# Side-chain preferences of a nanobody directed against HPr

An aspartate stands on a helix of the phosphocarrier protein HPr, where it and several nearby glutamates make one side of the nanobody site markedly acidic. The other side offers a lysine and a group of nonpolar side chains. All structures and binding effects described here are computed rather than measured, and they may be mistaken.

The target sequence is: MYEKTVVVKNKTGLHARPAAMFVQTANKFKSEIFIEKEGKKVNAKSIMGVMSLAVSQGTTITISAQGEDEKDAVEALVELVESKFGEE

The starting nanobody (VHH) sequence is: QGQLVESGGGLVQPGGSLRLSCADAGSTIIFLFKAWYRQAPGKERELVARILNSGTTRYADFVKGRFTISRDNAKSTLYLQMNSLKPEDTAMYYCARVDIGPGNVRDYWGQGTRVTVSA

A model of the two together, with the target as the first chain:
Amino acid sequence: MYEKTVVVKNKTGLHARPAAMFVQTANKFKSEIFIEKEGKKVNAKSIMGVMSLAVSQGTTITISAQGEDEKDAVEALVELVESKFGEE
Amino acid sequence: QGQLVESGGGLVQPGGSLRLSCADAGSTIIFLFKAWYRQAPGKERELVARILNSGTTRYADFVKGRFTISRDNAKSTLYLQMNSLKPEDTAMYYCARVDIGPGNVRDYWGQGTRVTVSA
């Protein structure tokens, strides 16, 4: 299992489009992947799950993965978050 | 839109080496990762190596230390150094880039370069 924490800094957080991008990226990997906010942990490959977290700008999240590509998966998702999903 | 052009493929004997190059005209695009994939006849396309924008790399298990992915940002070029080549490495090799766009993550593919490993 591998995990990292990251602060969401894009203005829209993990709403609609950033959530879709997060899920699309997560689905490129074979590992089980989870995202956690304030003790609530959901499947990162579920658009409904990710949106249910209501992650806003400034929120710290934990991205975790379990599987053969777990490190690759977490680091790719952290990179996406740190890029602010291509937003300002 | 950016265009990926692979080169450096060819015929090589088992145990030989090749260096694949991928010219990426879209060098100013924000990307998530760049990668090499391969497809042998009758098989599905499979990941060979990936490099994140941060520089983190990952290799498929079959690579076993024989290949190295790298990039030269000044030249907007992605490389795959392939050493200790085996007949089972025979395939069409494709360069790919995954971009971070407004509201989506978008995949771009090159046309491929053929690698043949044969005595």

The aspartate is target D72, which initially forms salt bridges with binder R50 and R58 in CDR2, the second of the three binding loops. Binder N53 hydrogen bonds to target E79, while L32 in CDR1 rests against target E79 and L80. In CDR3, I100 meets target L80 and F85, V105 meets target M21 and Q24, and D107 pairs with target K28. Each candidate makes one change to the incumbent, the best design so far, and is compared with it.

## 1. S54Y

With S54Y, predicted binding goes down. Binder S54 in CDR2 only grazes target E79, and the tyrosine variant cannot be placed reliably on HPr. The ring may be too bulky so close to the helix, although no contacts confirm this. Serine stays.

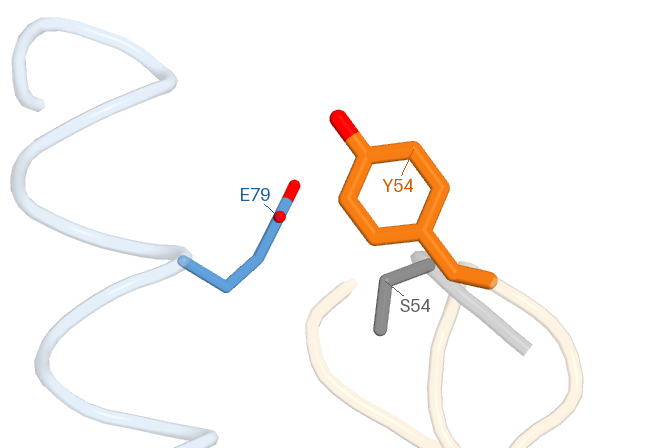
Binder change S54Y is shown beside target E79, with the old side chain in gray, the new one in orange and the target residue in blue. Only one of the repeated predictions is pictured each time, with dashes for its possible hydrogen bonds; the description keeps to bonds found in a majority of the models.

## 2. F33M

If the binder takes on F33M, its engagement with the target is expected to be preserved. Binder F33 in CDR1 has no consistent partner, whereas methionine brushes target F29 and A76, and binder S54 gains a hydrogen bond to target E79. These additions apparently count for little, and the incumbent is retained.

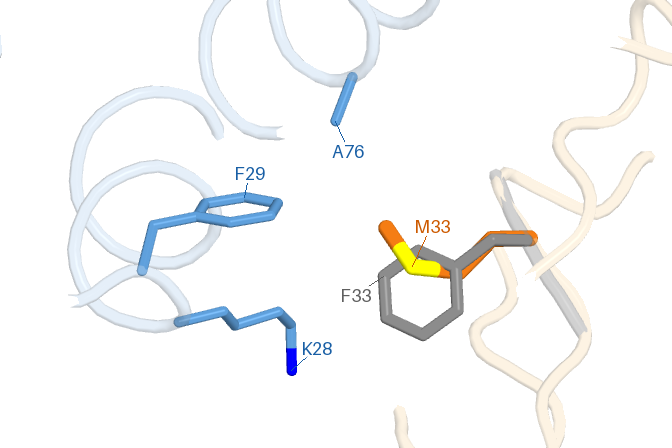
Binder change F33M is shown with target K28, F29 and A76.

## 3. L52I

Built from the incumbent, the L52I candidate is predicted to bind about as well. In CDR2, isoleucine sits against target E75, which leucine hardly reaches. Binder F33 gains contact with target F29, and binder R50 a salt bridge to target D69, but binder L32 and R58 lose their links to target E79 and D72, respectively. Gains and losses may cancel, and leucine is kept.

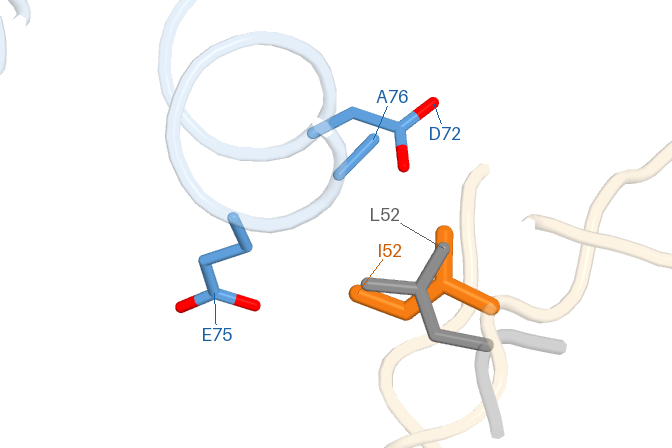
Binder change L52I is shown with target D72, E75 and A76.

## 4. R58A

The R58A change enhances predicted affinity. It gives up a CDR2 salt bridge to target D72, yet alanine still lies against that aspartate, and binder S54 gains a hydrogen bond to target E79. Since binder R50 already pairs with the aspartate, a second long cation may be dispensable, and its removal may let the loop settle. This candidate becomes the incumbent.

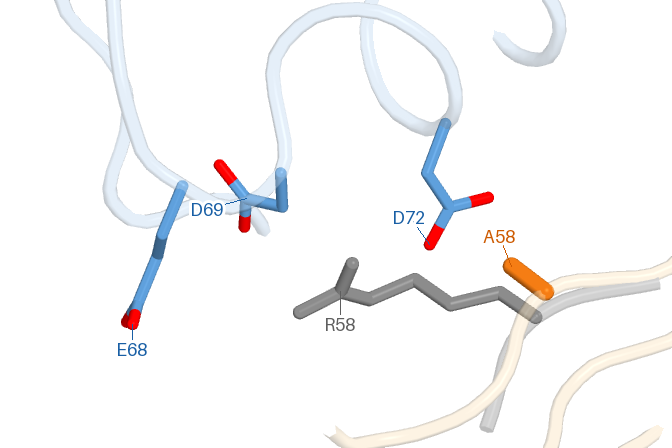
Binder change R58A is shown with target E68, D69 and D72.

## 5. R50F

With R50F, computed binding falls. Binder R50 in CDR2 lies against target F29 and D72 and forms a salt bridge with the latter. Phenylalanine cannot supply that charge, and the nanobody adopts a different pose, with the ring against target M48 and M51. The arginine, which is retained, probably helps orient the binder.

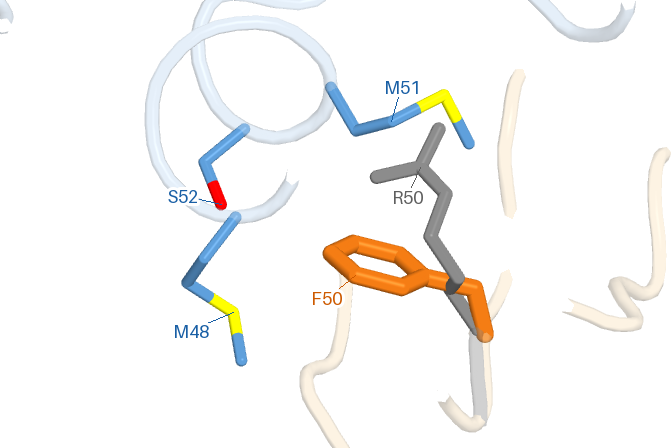
Binder change R50F is shown with target M48, M51 and S52, with the old binder laid onto the candidate's pose.

## 6. R50Q

If the binder takes on R50Q, its engagement is expected to be severely impaired. No dependable complex emerges. Glutamine is polar, but it is shorter than arginine and neutral, so it cannot form the salt bridge to target D72. Together with R50F, this suggests a need for charge and reach, and R50 remains.

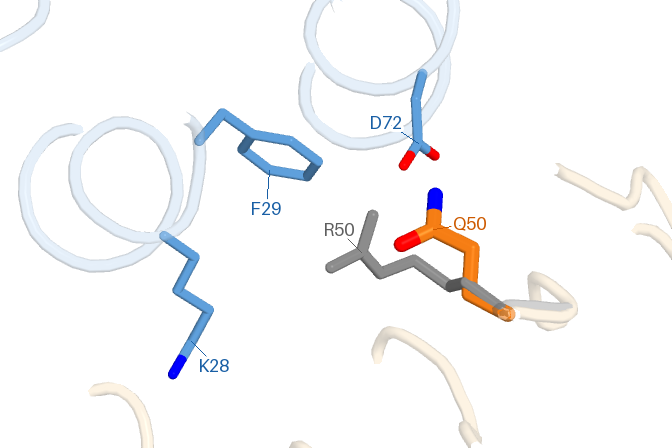
Binder change R50Q is shown with target K28, F29 and D72, with the candidate laid onto the incumbent's pose.

## 7. L52Y

Derived from the incumbent, the L52Y candidate is predicted to be a much weaker binder. Binder L52 now rests on target E75 and A76. Tyrosine keeps both, reaches target E79 and hydrogen bonds to target D72, including its backbone. However, binder L32 parts from target T25, binder A58 from D72, and binder S54 loses its backbone hydrogen bond to E79. The larger ring may win its contacts by displacing its neighbours. Leucine stays.

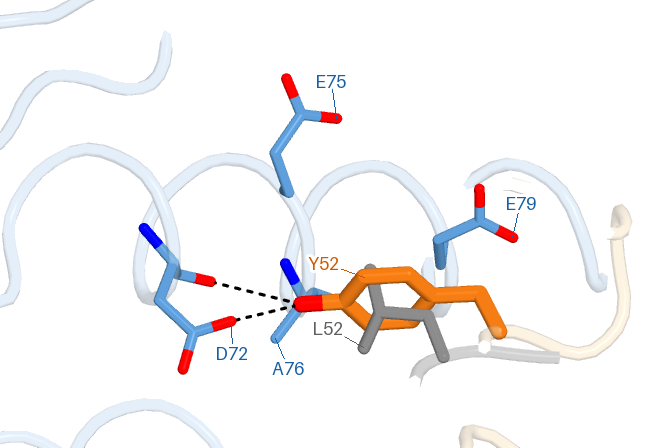
Binder change L52Y is shown with target D72, E75, A76 and E79.

## 8. L32P

The L32P change greatly reduces predicted affinity. Binder L32 in CDR1 spans target T25, E79 and L80, whereas the proline variant finds no convincing placement. Proline both shortens the nonpolar reach and constrains the backbone, and either could be responsible. The change is dropped.

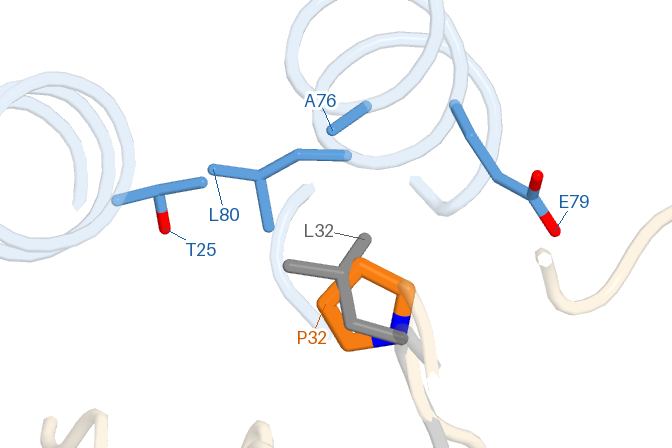
Binder change L32P is shown with target T25, A76, E79 and L80.

## 9. I100L

With I100L, modelled binding goes up. This CDR3 position keeps target L80 and exchanges target F85 for M21. Elsewhere, binder L52 gains contact with target E79, and framework D61 is no longer close to the like charge of target E68. Moving the side-chain branch away from the backbone may improve the fit to this nonpolar patch. I100L joins R58A in the incumbent.

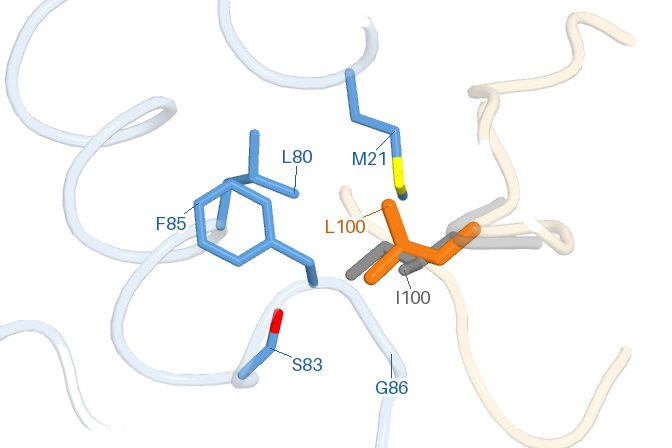
Binder change I100L is shown with target M21, L80, S83, F85 and G86.

## 10. G103F

If the binder takes on G103F, its engagement is predicted to be impaired. Binder G103 in CDR3 skims target R17, A20 and M21. Phenylalanine likewise only skims R17 and M21, although binder P102 gains a backbone hydrogen bond to R17. The ring seems to bury too little to repay the loss of flexibility, and glycine is kept.

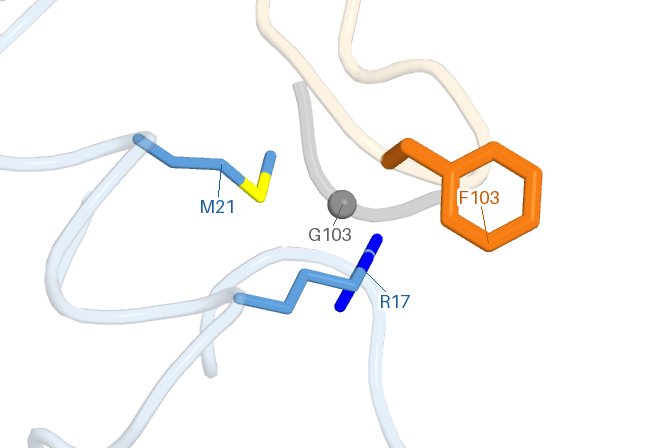
Binder change G103F is shown with target R17 and M21.

## 11. V105L

Built from the incumbent, the V105L candidate is predicted to be the stronger binder. Leucine keeps this CDR3 position against target M21 and Q24, though without valine's backbone hydrogen bond to Q24. Binder L100 meanwhile shifts from target M21 and L80 to F85. The longer side chain may fill the space better, but the contacts alone do not explain the gain. V105L is carried forward.

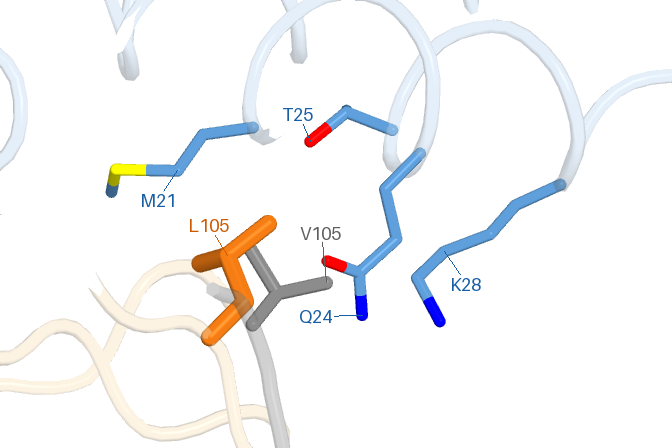
Binder change V105L is shown with target M21, Q24, T25 and K28.

## 12. A58K

The A58K change sharply reduces computed affinity. Binder A58 sits against target D72, and lysine yields no reliable complex despite the acidic surroundings. Alanine thus outperforms both long cations tried here, which suggests that small size matters more than complementary charge. It remains in the incumbent.

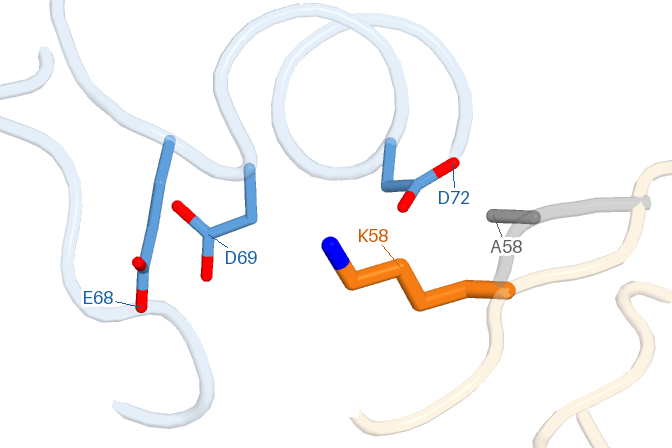
Binder change A58K is shown with target E68, D69 and D72.

## 13. L100N

With L100N, predicted binding falls steeply. Binder L100 lies against F85 and G86 in a target loop, and the asparagine variant has no well-defined placement. An amide probably makes a poor substitute on this largely nonpolar surface, where it would shed water for little return. Leucine is retained.

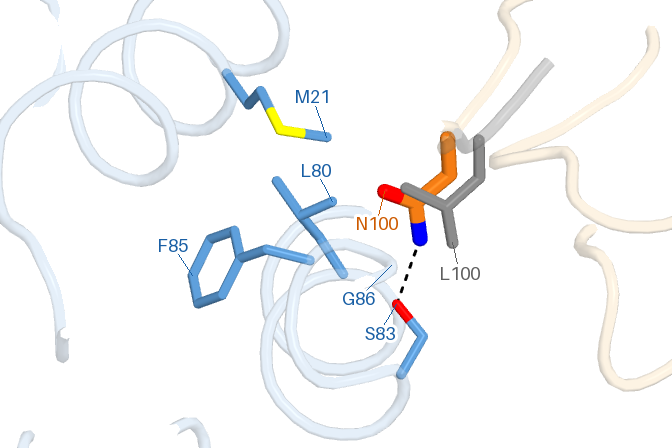
Binder change L100N is shown with target M21, L80, S83, F85 and G86.

## 14. G101P

If the binder takes on G101P, its engagement is expected to be greatly impaired. Binder G101 in CDR3 lightly touches target M21, F85 and G86. Proline brushes only M21, and the adjacent binder L100 loses its contact with F85. Glycine may permit a backbone shape that presents this leucine, and it stays.

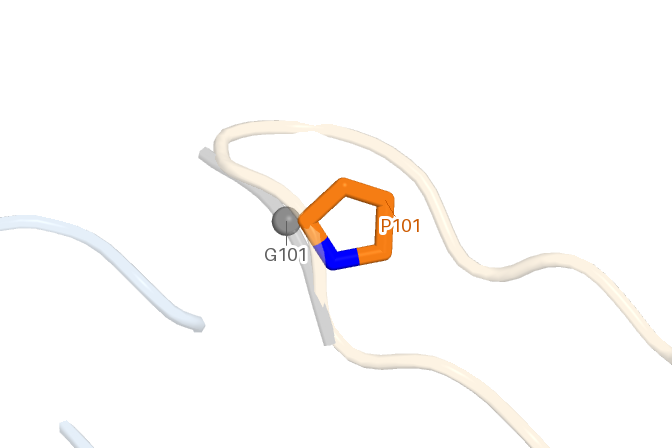
Binder change G101P is shown, with no target residue near enough to be drawn.

## 15. V98N

Derived from the incumbent, the V98N candidate is predicted to be neither clearly stronger nor weaker. Binder V98 in CDR3 rests on target K28, which asparagine only grazes. Backbone hydrogen bonds from binder N53 to target E79 and from binder L105 to target Q24 appear and may compensate. The incumbent is unchanged.

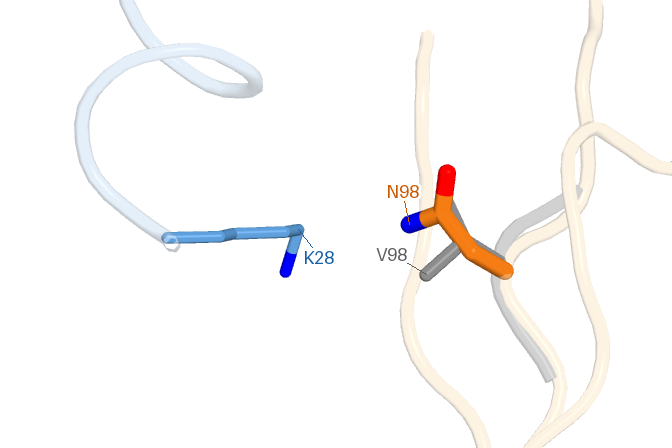
Binder change V98N is shown with target K28.

## 16. D107W

The D107W change strongly reduces predicted affinity. Binder D107 in CDR3 forms a salt bridge with target K28, and with tryptophan the nanobody cannot be positioned with confidence. The lost charge is a plausible cause, though added bulk may contribute. Aspartate is kept.

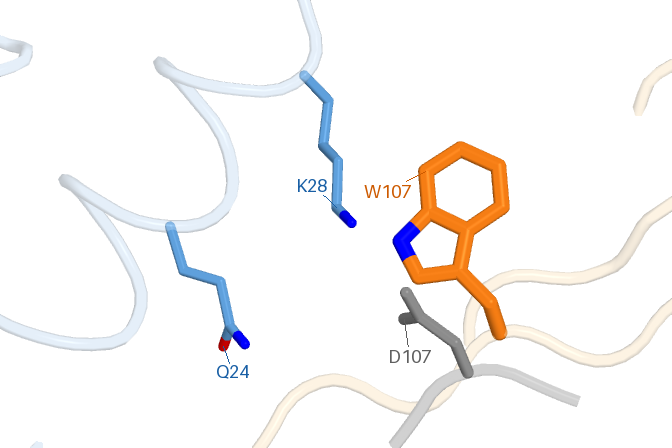
Binder change D107W is shown with target Q24 and K28.

## 17. L32E

With L32E, modelled binding drops a long way. Binder L32 lies against target E79 and L80, and no trustworthy arrangement is found for glutamate. Its carboxylate would probably be repelled by the first and poorly accommodated by the second. Like proline, it removes leucine's nonpolar reach, and the change is set aside.

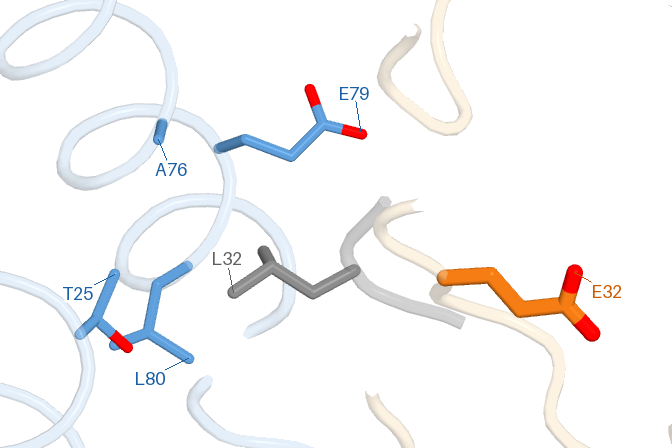
Binder change L32E is shown with target T25, A76, E79 and L80, with the candidate laid onto the incumbent's pose.

## The resulting design and the preferences of the site

The best design carries R58A, I100L and V105L. It is predicted to bind far better than the starting nanobody, and its interface is modelled with confidence, although binder D61 again lies near the like-charged target E68.

Its sequence is: QGQLVESGGGLVQPGGSLRLSCADAGSTIIFLFKAWYRQAPGKERELVARILNSGTTAYADFVKGRFTISRDNAKSTLYLQMNSLKPEDTAMYYCARVDLGPGNLRDYWGQGTRVTVSA

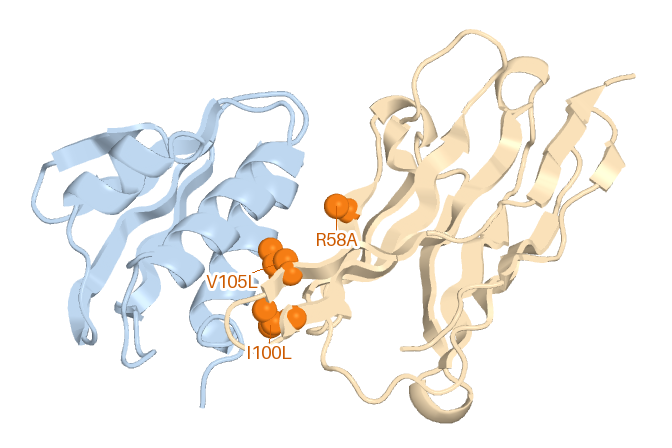
The whole final complex is shown with HPr in pale blue, the nanobody in pale orange and the side chains that differ from the start as orange spheres.

The predictions favor two complementary charge pairs: binder R50 with target D72, and binder D107 with target K28. Around them, they favor medium-sized aliphatic side chains on the binder, with leucine at 32 against target E79 and L80, at 100 against F85 and G86, and at 105 against M21 and Q24. Binder position 52 accepts leucine or isoleucine beside target E75. Small residues are preferred at binder positions 54 and 58, and glycine at 101 and 103, while 33 and 98 each tolerate the one alternative tried.

The same predictions argue against aromatic rings at binder positions 50, 52, 54, 103 and 107, proline at 32 or 101, glutamate at 32 and asparagine at 100. They also discourage adding positive charge merely because the surface is acidic: target D72 is best served by an arginine at binder position 50 and a small alanine at 58.